Substitutions in a nanobody against a TetR/AcrR family regulator

The target is a TetR/AcrR family transcriptional regulator from Bacteroidota.

Target sequence: MARTKVFDEQEVLEKALNLFWEKGYNATSAQDLVDTLGISRSSMYDTYGDKHSLFIQALQQYRKERIDPLINGVDDADNIEQYIKDVFIAVKLESLSETHSKGCFMVNSSVELAPSDDDVAIIVNNIMKDTITALTKAIKRGQKIGVFTNKFSAQSLAQFVFNSLNGLRVTVKLDTNKKMFEDIVNICLATLKG

Starting nanobody (VHH), numbered sequentially along the chain: EVKLVESGGGLVQPGGSLRLSCAASGGIYSGGVMGWYRQTPGKQRDLVADITYSGITNYGDSVKGRFTISRDNTKNTVYLQMNSLKPEDTAVYYCARSLLFTGSSREELYAYWGQGTQVTVSS

Computed backbone of the complex, before any changes:
Amino acid sequence: MARTKVFDEQEVLEKALNLFWEKGYNATSAQDLVDTLGISRSSMYDTYGDKHSLFIQALQQYRKERIDPLINGVDDADNIEQYIKDVFIAVKLESLSETHSKGCFMVNSSVELAPSDDDVAIIVNNIMKDTITALTKAIKRGQKIGVFTNKFSAQSLAQFVFNSLNGLRVTVKLDTNKKMFEDIVNICLATLKG
Amino acid sequence: EVKLVESGGGLVQPGGSLRLSCAASGGIYSGGVMGWYRQTPGKQRDLVADITYSGITNYGDSVKGRFTISRDNTKNTVYLQMNSLKPEDTAVYYCARSLLFTGSSREELYAYWGQGTQVTVSS
């Protein structure tokens, strides 16, 4: 009936996040989750709720671990040009690694679920808005110190960067042409510098 | 230039303790996963531990329960408390920083690496 063994709720949630990221929401069965998480079915439901509730928690965990550091870090960044470069380097490393087929969990969730799932749509829309706001702050600071172009508004450049990053994350699921990826990143960086 | 500088290595007897630290300079922001890897001669680097921005930890099987990773985001510094050290823990220990968006322990996702600090456990 009851397991007396304590499990790490965050570690288990991370396993669920990785499974949903790899397989998608609809393709991941409840049995797949039980098999992957290493906890009983009753423990899973008692802790996280149903599959949909678990997915929402995984998406919130993704924001907390991947998006919030970007958003919260812009105000504390000592070198704003390096901050922006690090965003592109991170995407490049993840997109060209052995995990490239996973793409981006936020983008994947947007495509699969946002048109038909209001709870998912709200979360991914907030991620988009907050990310663009953080990029806008970073770019505005770079414009003030002369490392980024003043030819376009910071918000317009941030929207361009966000769109370009999402496009790269989709393309990597289809084709891992390293040169094409690097060329697009270099053009994005050149556009920011003017 | 981004620089990672390890400290705290040395010679210690079996059963002893050491505390490693690694500070970043050169403008790297502190939002990414911070980790420790180790390497013995002729072998690949092995994950010792990593820790996410929010404090979620992951440990290699051989060190779980003996080592504790922690981070100070305001000092852009990661620590490794190593207790109950064994001769098998002898290695060069490297700190590493992943950028921004990954909670993965995958070595290829770490963009910056320190020079390494030697830990030797022997009587």

All structures and binding effects here are computed predictions, with no laboratory measurement behind them.

Round 1. E108V, in the binder's CDR3, leaves predicted affinity about the same. E108 rests against target S97, near the like charge of target E98. Valine removes that charge but has no stable contact of its own, so the relief from repulsion may be offset by lost packing. The starting design remains the parent sequence.

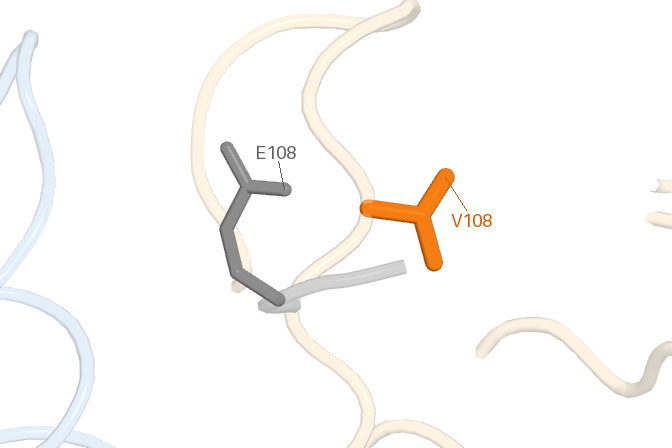
E108V, with the old side chain gray and the new one orange; target residues, blue in other close-ups, are too distant to draw. Here and below, any dashes link polar atoms that lie close in one sampled model; the discussion ignores those that don't recur across predictions.

Round 2. L99R and L109H, both in CDR3, are together predicted to weaken binding sharply. In the parent, L99 lies against target D86, I89 and A90, and L109 touches target E94. The variant cannot be placed reliably. Putting a charge on the largely nonpolar patch under position 99 could be costly, but the two effects cannot be separated. Both leucines stay.

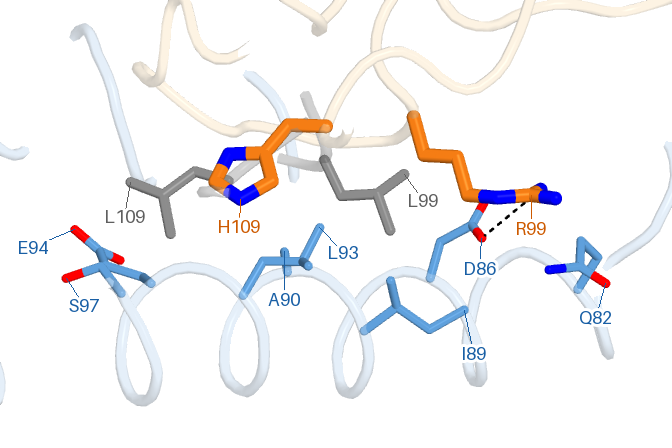
L99R and L109H, with target D86, I89, A90, L93 and E94.

Round 3. With S54Q in CDR2 and F101I in CDR3, predicted affinity holds level. Q54 trades serine's hydrogen bond to target E65 for simple packing. I101 touches target E65 and R66 but lacks F101's backbone hydrogen bond to R66. The binder shifts, and new CDR3 contacts with target L93 and L96 may compensate. Neither substitution is kept.

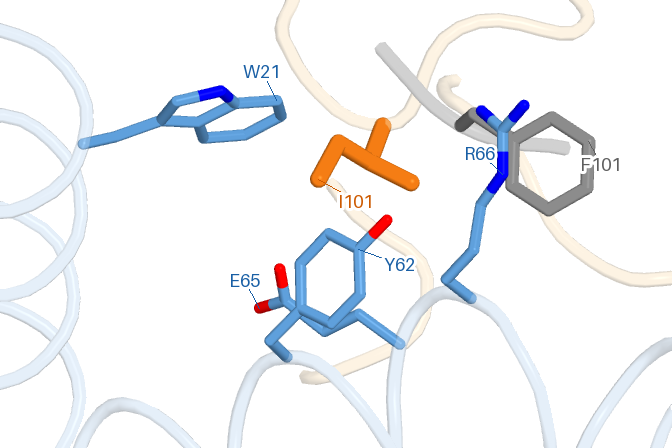
F101I, with target W21, Y62, E65 and R66.

Round 4. Predicted affinity falls with L109Q. The parent's leucine sits against target E94, while the glutamine variant has no dependable pose to inspect. A nonpolar side chain may suit this helix end better, since even glutamate offers a hydrocarbon stem to lean on. The parent sequence stands.

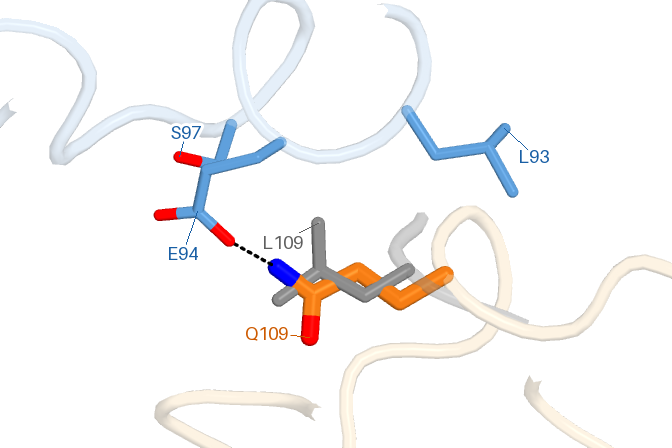
L109Q, with target L93, E94 and S97.

Round 5. S54R is predicted to weaken binding and is dropped. S54 hydrogen-bonds to target E65, so arginine looks like a natural salt-bridge partner, but the variant's placement is too uncertain to show any such pairing. Glutamine was tolerated here alongside F101I, suggesting that arginine's length or charge matters more than the loss of serine.

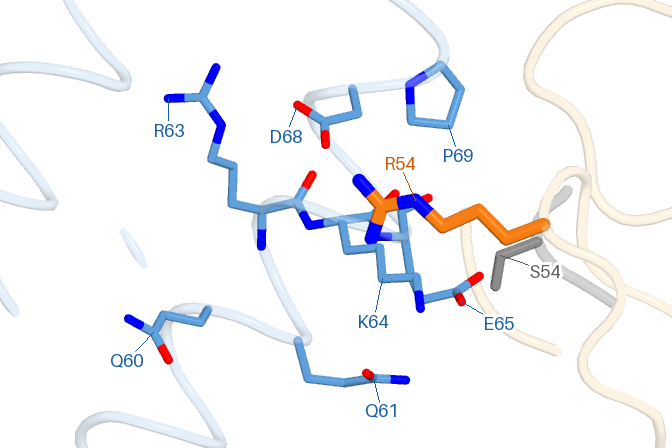
S54R laid onto the parent's pose, with target residues including R63, K64, E65 and D68.

Round 6. Combining E108H and L109W makes predicted affinity fall steeply. The original CDR3 pair touches target S97 and E94, and no trustworthy arrangement emerges for the replacements. Every variant so far that replaces L109 fares poorly, which casts suspicion on that position without clearing H108. The parent is unchanged.

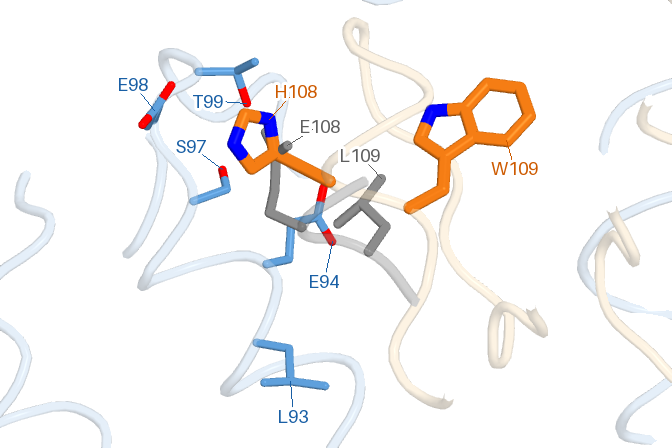
E108H and L109W, with target L93, E94, S97, E98 and T99.

Round 7. F101M makes no appreciable difference to predicted affinity. Methionine keeps the packing against target R66 and reaches target P69, although the backbone hydrogen bond to R66 disappears. A flexible nonpolar chain can apparently stand in for the ring, but F101 stays in the parent.

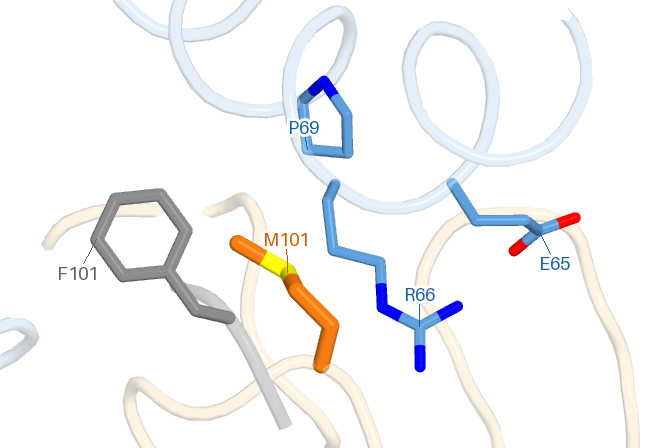
F101M, with target E65, R66 and P69.

Round 8. S54H is essentially neutral for predicted binding and is not retained. Histidine rests against target E65 without serine's hydrogen bond, and binder T52 loses its bond to E65 too. As in round 3, the binder shifts and CDR3 picks up target L93 and L96, so these CDR2 hydrogen bonds look replaceable.

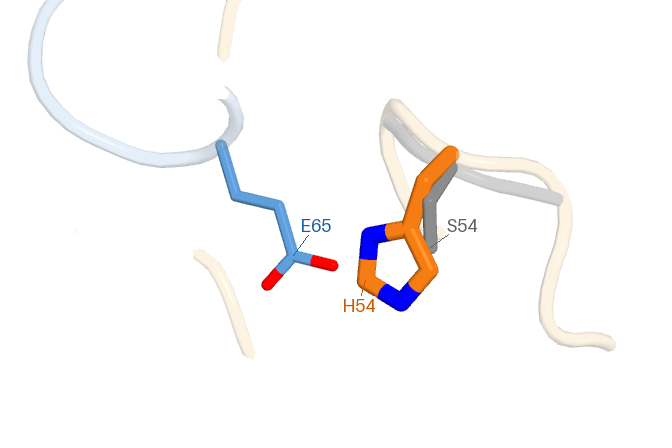
S54H, with target E65.

Round 9. Predicted affinity rises with I28Y, in CDR1. Isoleucine only grazes target D86, and tyrosine only grazes target D78 and Y83, so direct contact explains little. The gain may come from the accompanying shift: binder Y29 reaches target D86, the backbone of binder Y53 hydrogen-bonds to target E65, and binder S54 bonds to target Q61. I28Y enters the parent sequence.

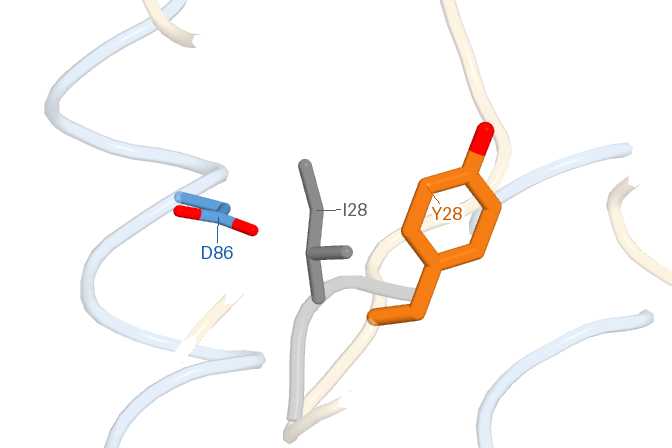
I28Y, with target D86.

Round 10. Y29W, next door, is predicted to strengthen binding. Y29 lies across target P69, L70, Y83 and D86, yet tryptophan makes no lasting target contact. Instead, binder Y28 takes over L70, Y83 and D86, where its ring suits the leucine and tyrosine surfaces. W29 may act indirectly by shaping CDR1, outweighing the loss of hydrogen bonds to target E65 and D78. It is carried forward.

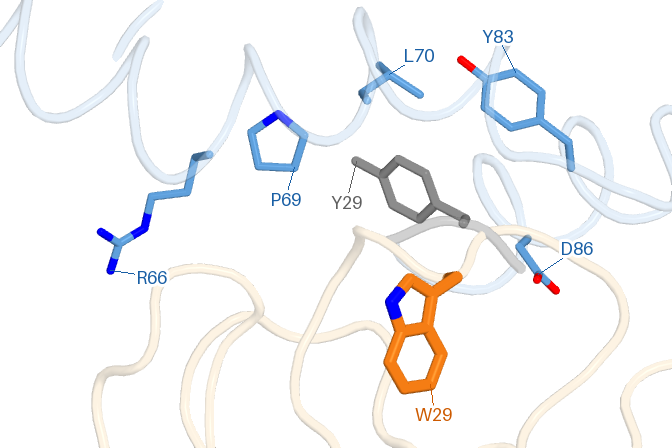
Y29W, with target R66, P69, L70, Y83 and D86.

Round 11. The reversion W29Y, paired with L100G in CDR3, lowers predicted affinity. Y29 returns to target P69, L70 and Y83, while glycine gives up leucine's packing against target L93 and E94 and merely brushes E94. The binder moves, and its S30 loses a hydrogen bond to the target P69 backbone. Either substitution could be responsible, and neither is kept.

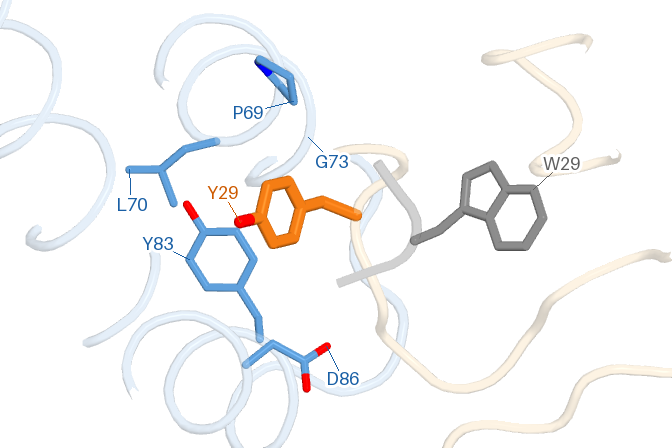
W29Y, with target P69, L70, G73, Y83 and D86.

Round 12. W29Y with F101Y is predicted to weaken binding greatly. Y29 regains target P69 and L70. Position 101 keeps target R66, adds a backbone hydrogen bond to it, and exchanges target P69 for E14. In the shifted pose, binder Y28 leaves target L70, while binder S30 and R106 lose their bonds to the target backbone. Those losses may explain the drop, but cannot be assigned to one substitution. The parent stays.

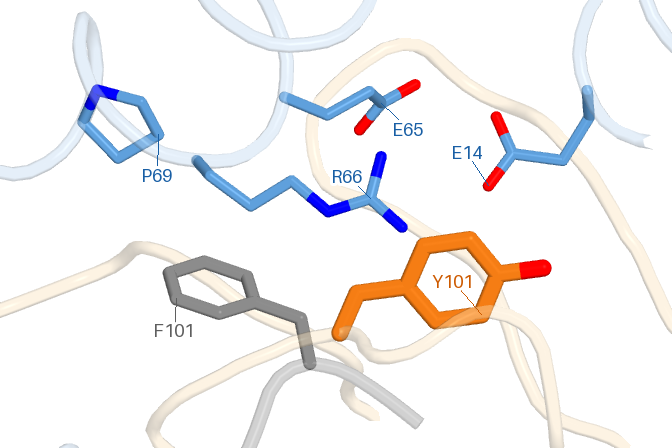
F101Y, with target E14, E65, R66 and P69.

Round 13. S30V, in CDR1, brings a large fall in predicted affinity. Serine's hydroxyl hydrogen-bonds to the backbone of target P69. Valine still touches P69, but its branched, nonpolar side chain cannot make that bond. The pose shifts and binder V2 loses target Q82. S30 appears to be a small polar anchor for the loop, and it is retained.

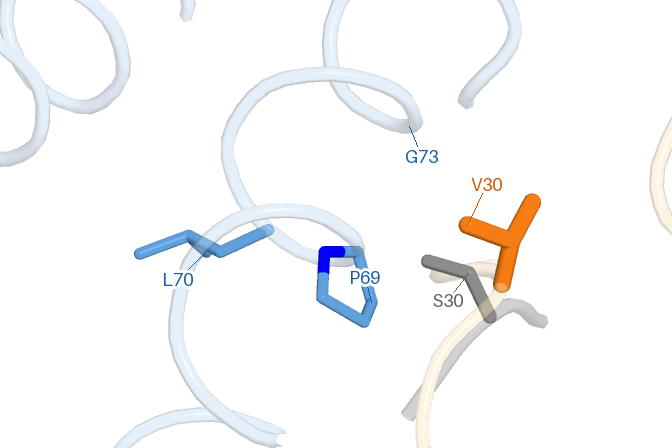
S30V, with target P69, L70 and G73.

Round 14. L100G on its own is predicted to weaken binding. Leucine covers target L93 and E94, whereas glycine holds no persistent contact. Lost hydrophobic packing is the likely cost, perhaps along with a floppier CDR3, and it could also contribute to the result in round 11. The parent keeps L100.

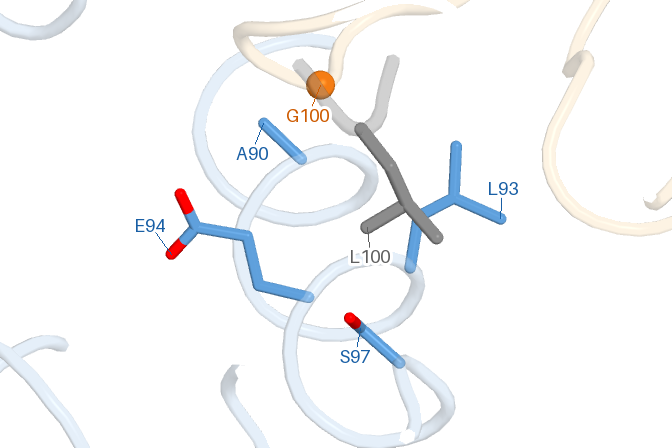
L100G, with target A90, L93, E94 and S97.

Round 15. With F101Y and T102R in CDR3, predicted affinity rises. F101 contacts target R66 and P69, while Y101 lies against target E65 and R66, a charged surface that may suit a more polar ring. Neither threonine nor arginine at 102 engages the target consistently, so there is no salt bridge to credit. The contacts do not settle which substitution helps, and both join the parent sequence.

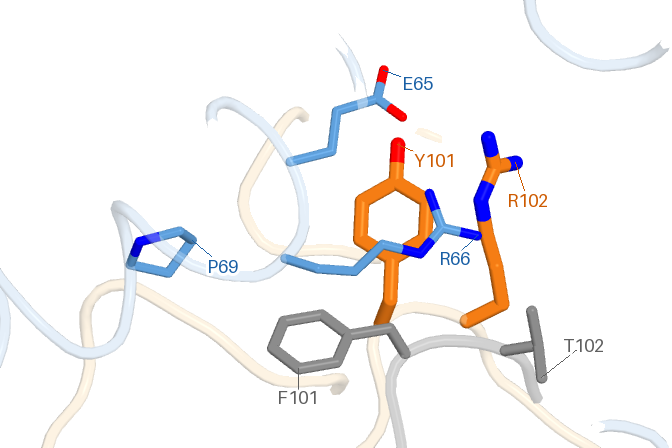
F101Y and T102R, with target E65, R66 and P69.

Round 16. W29Y alone makes predicted affinity fall. Tyrosine gains a hydrogen bond to target D78 where tryptophan has no regular partner, so the contacts do not explain the loss. The result agrees with round 10 and supports an indirect role for W29, which stays.

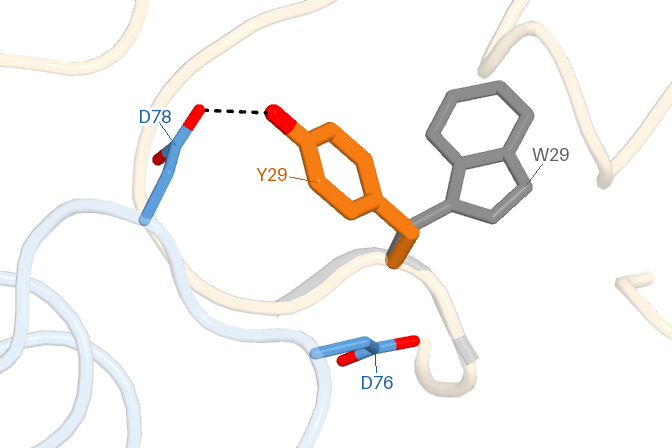
W29Y, with target D76 and D78.

The best design overall comes from round 15 and carries I28Y, Y29W, F101Y and T102R. It is predicted to bind far more strongly than the starting nanobody, with moderate confidence in the modelled interface.

Final sequence: EVKLVESGGGLVQPGGSLRLSCAASGGYWSGGVMGWYRQTPGKQRDLVADITYSGITNYGDSVKGRFTISRDNTKNTVYLQMNSLKPEDTAVYYCARSLLYRGSSREELYAYWGQGTQVTVSS

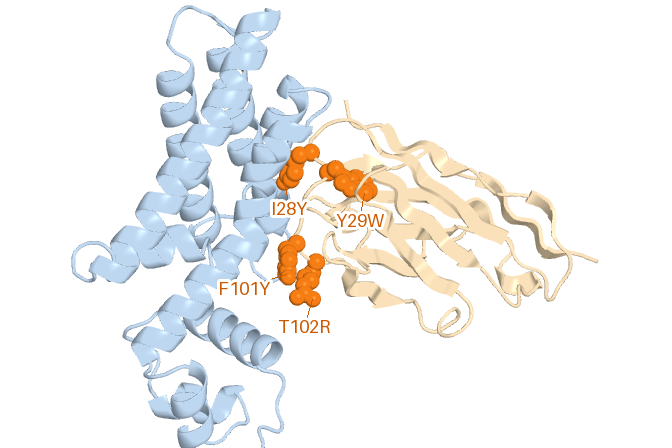
The final complex, with the target pale blue, the binder pale orange and the side chains changed from the start as orange spheres.

Against this target, the predictions favor an interface carried mainly by CDR1 and CDR3. In CDR1, that means an aromatic Y28 against target L70, G73, Y83 and D86, and a small hydroxyl at S30 to bond with the backbone of target P69 and G73. Between them, tryptophan is preferred to tyrosine despite lacking a stable contact.

In CDR3, they favor leucines at 99, 100 and 109 along the target stretch from D86 to S97. Position 101 accepts several bulky side chains against target R66, with Y101 plus R102 the best combination tried. Hydrogen bonds from binder R106 to the target L96 backbone and from binder Y112 to target Q82 and D86 add polar support, though neither position was varied.

The predictions argue against valine at 30, glycine at 100, glutamine at 109 and the paired substitutions that replace L109. They also give no reward for enlarging S54: histidine is neutral, and arginine is unfavorable even with target E65 nearby.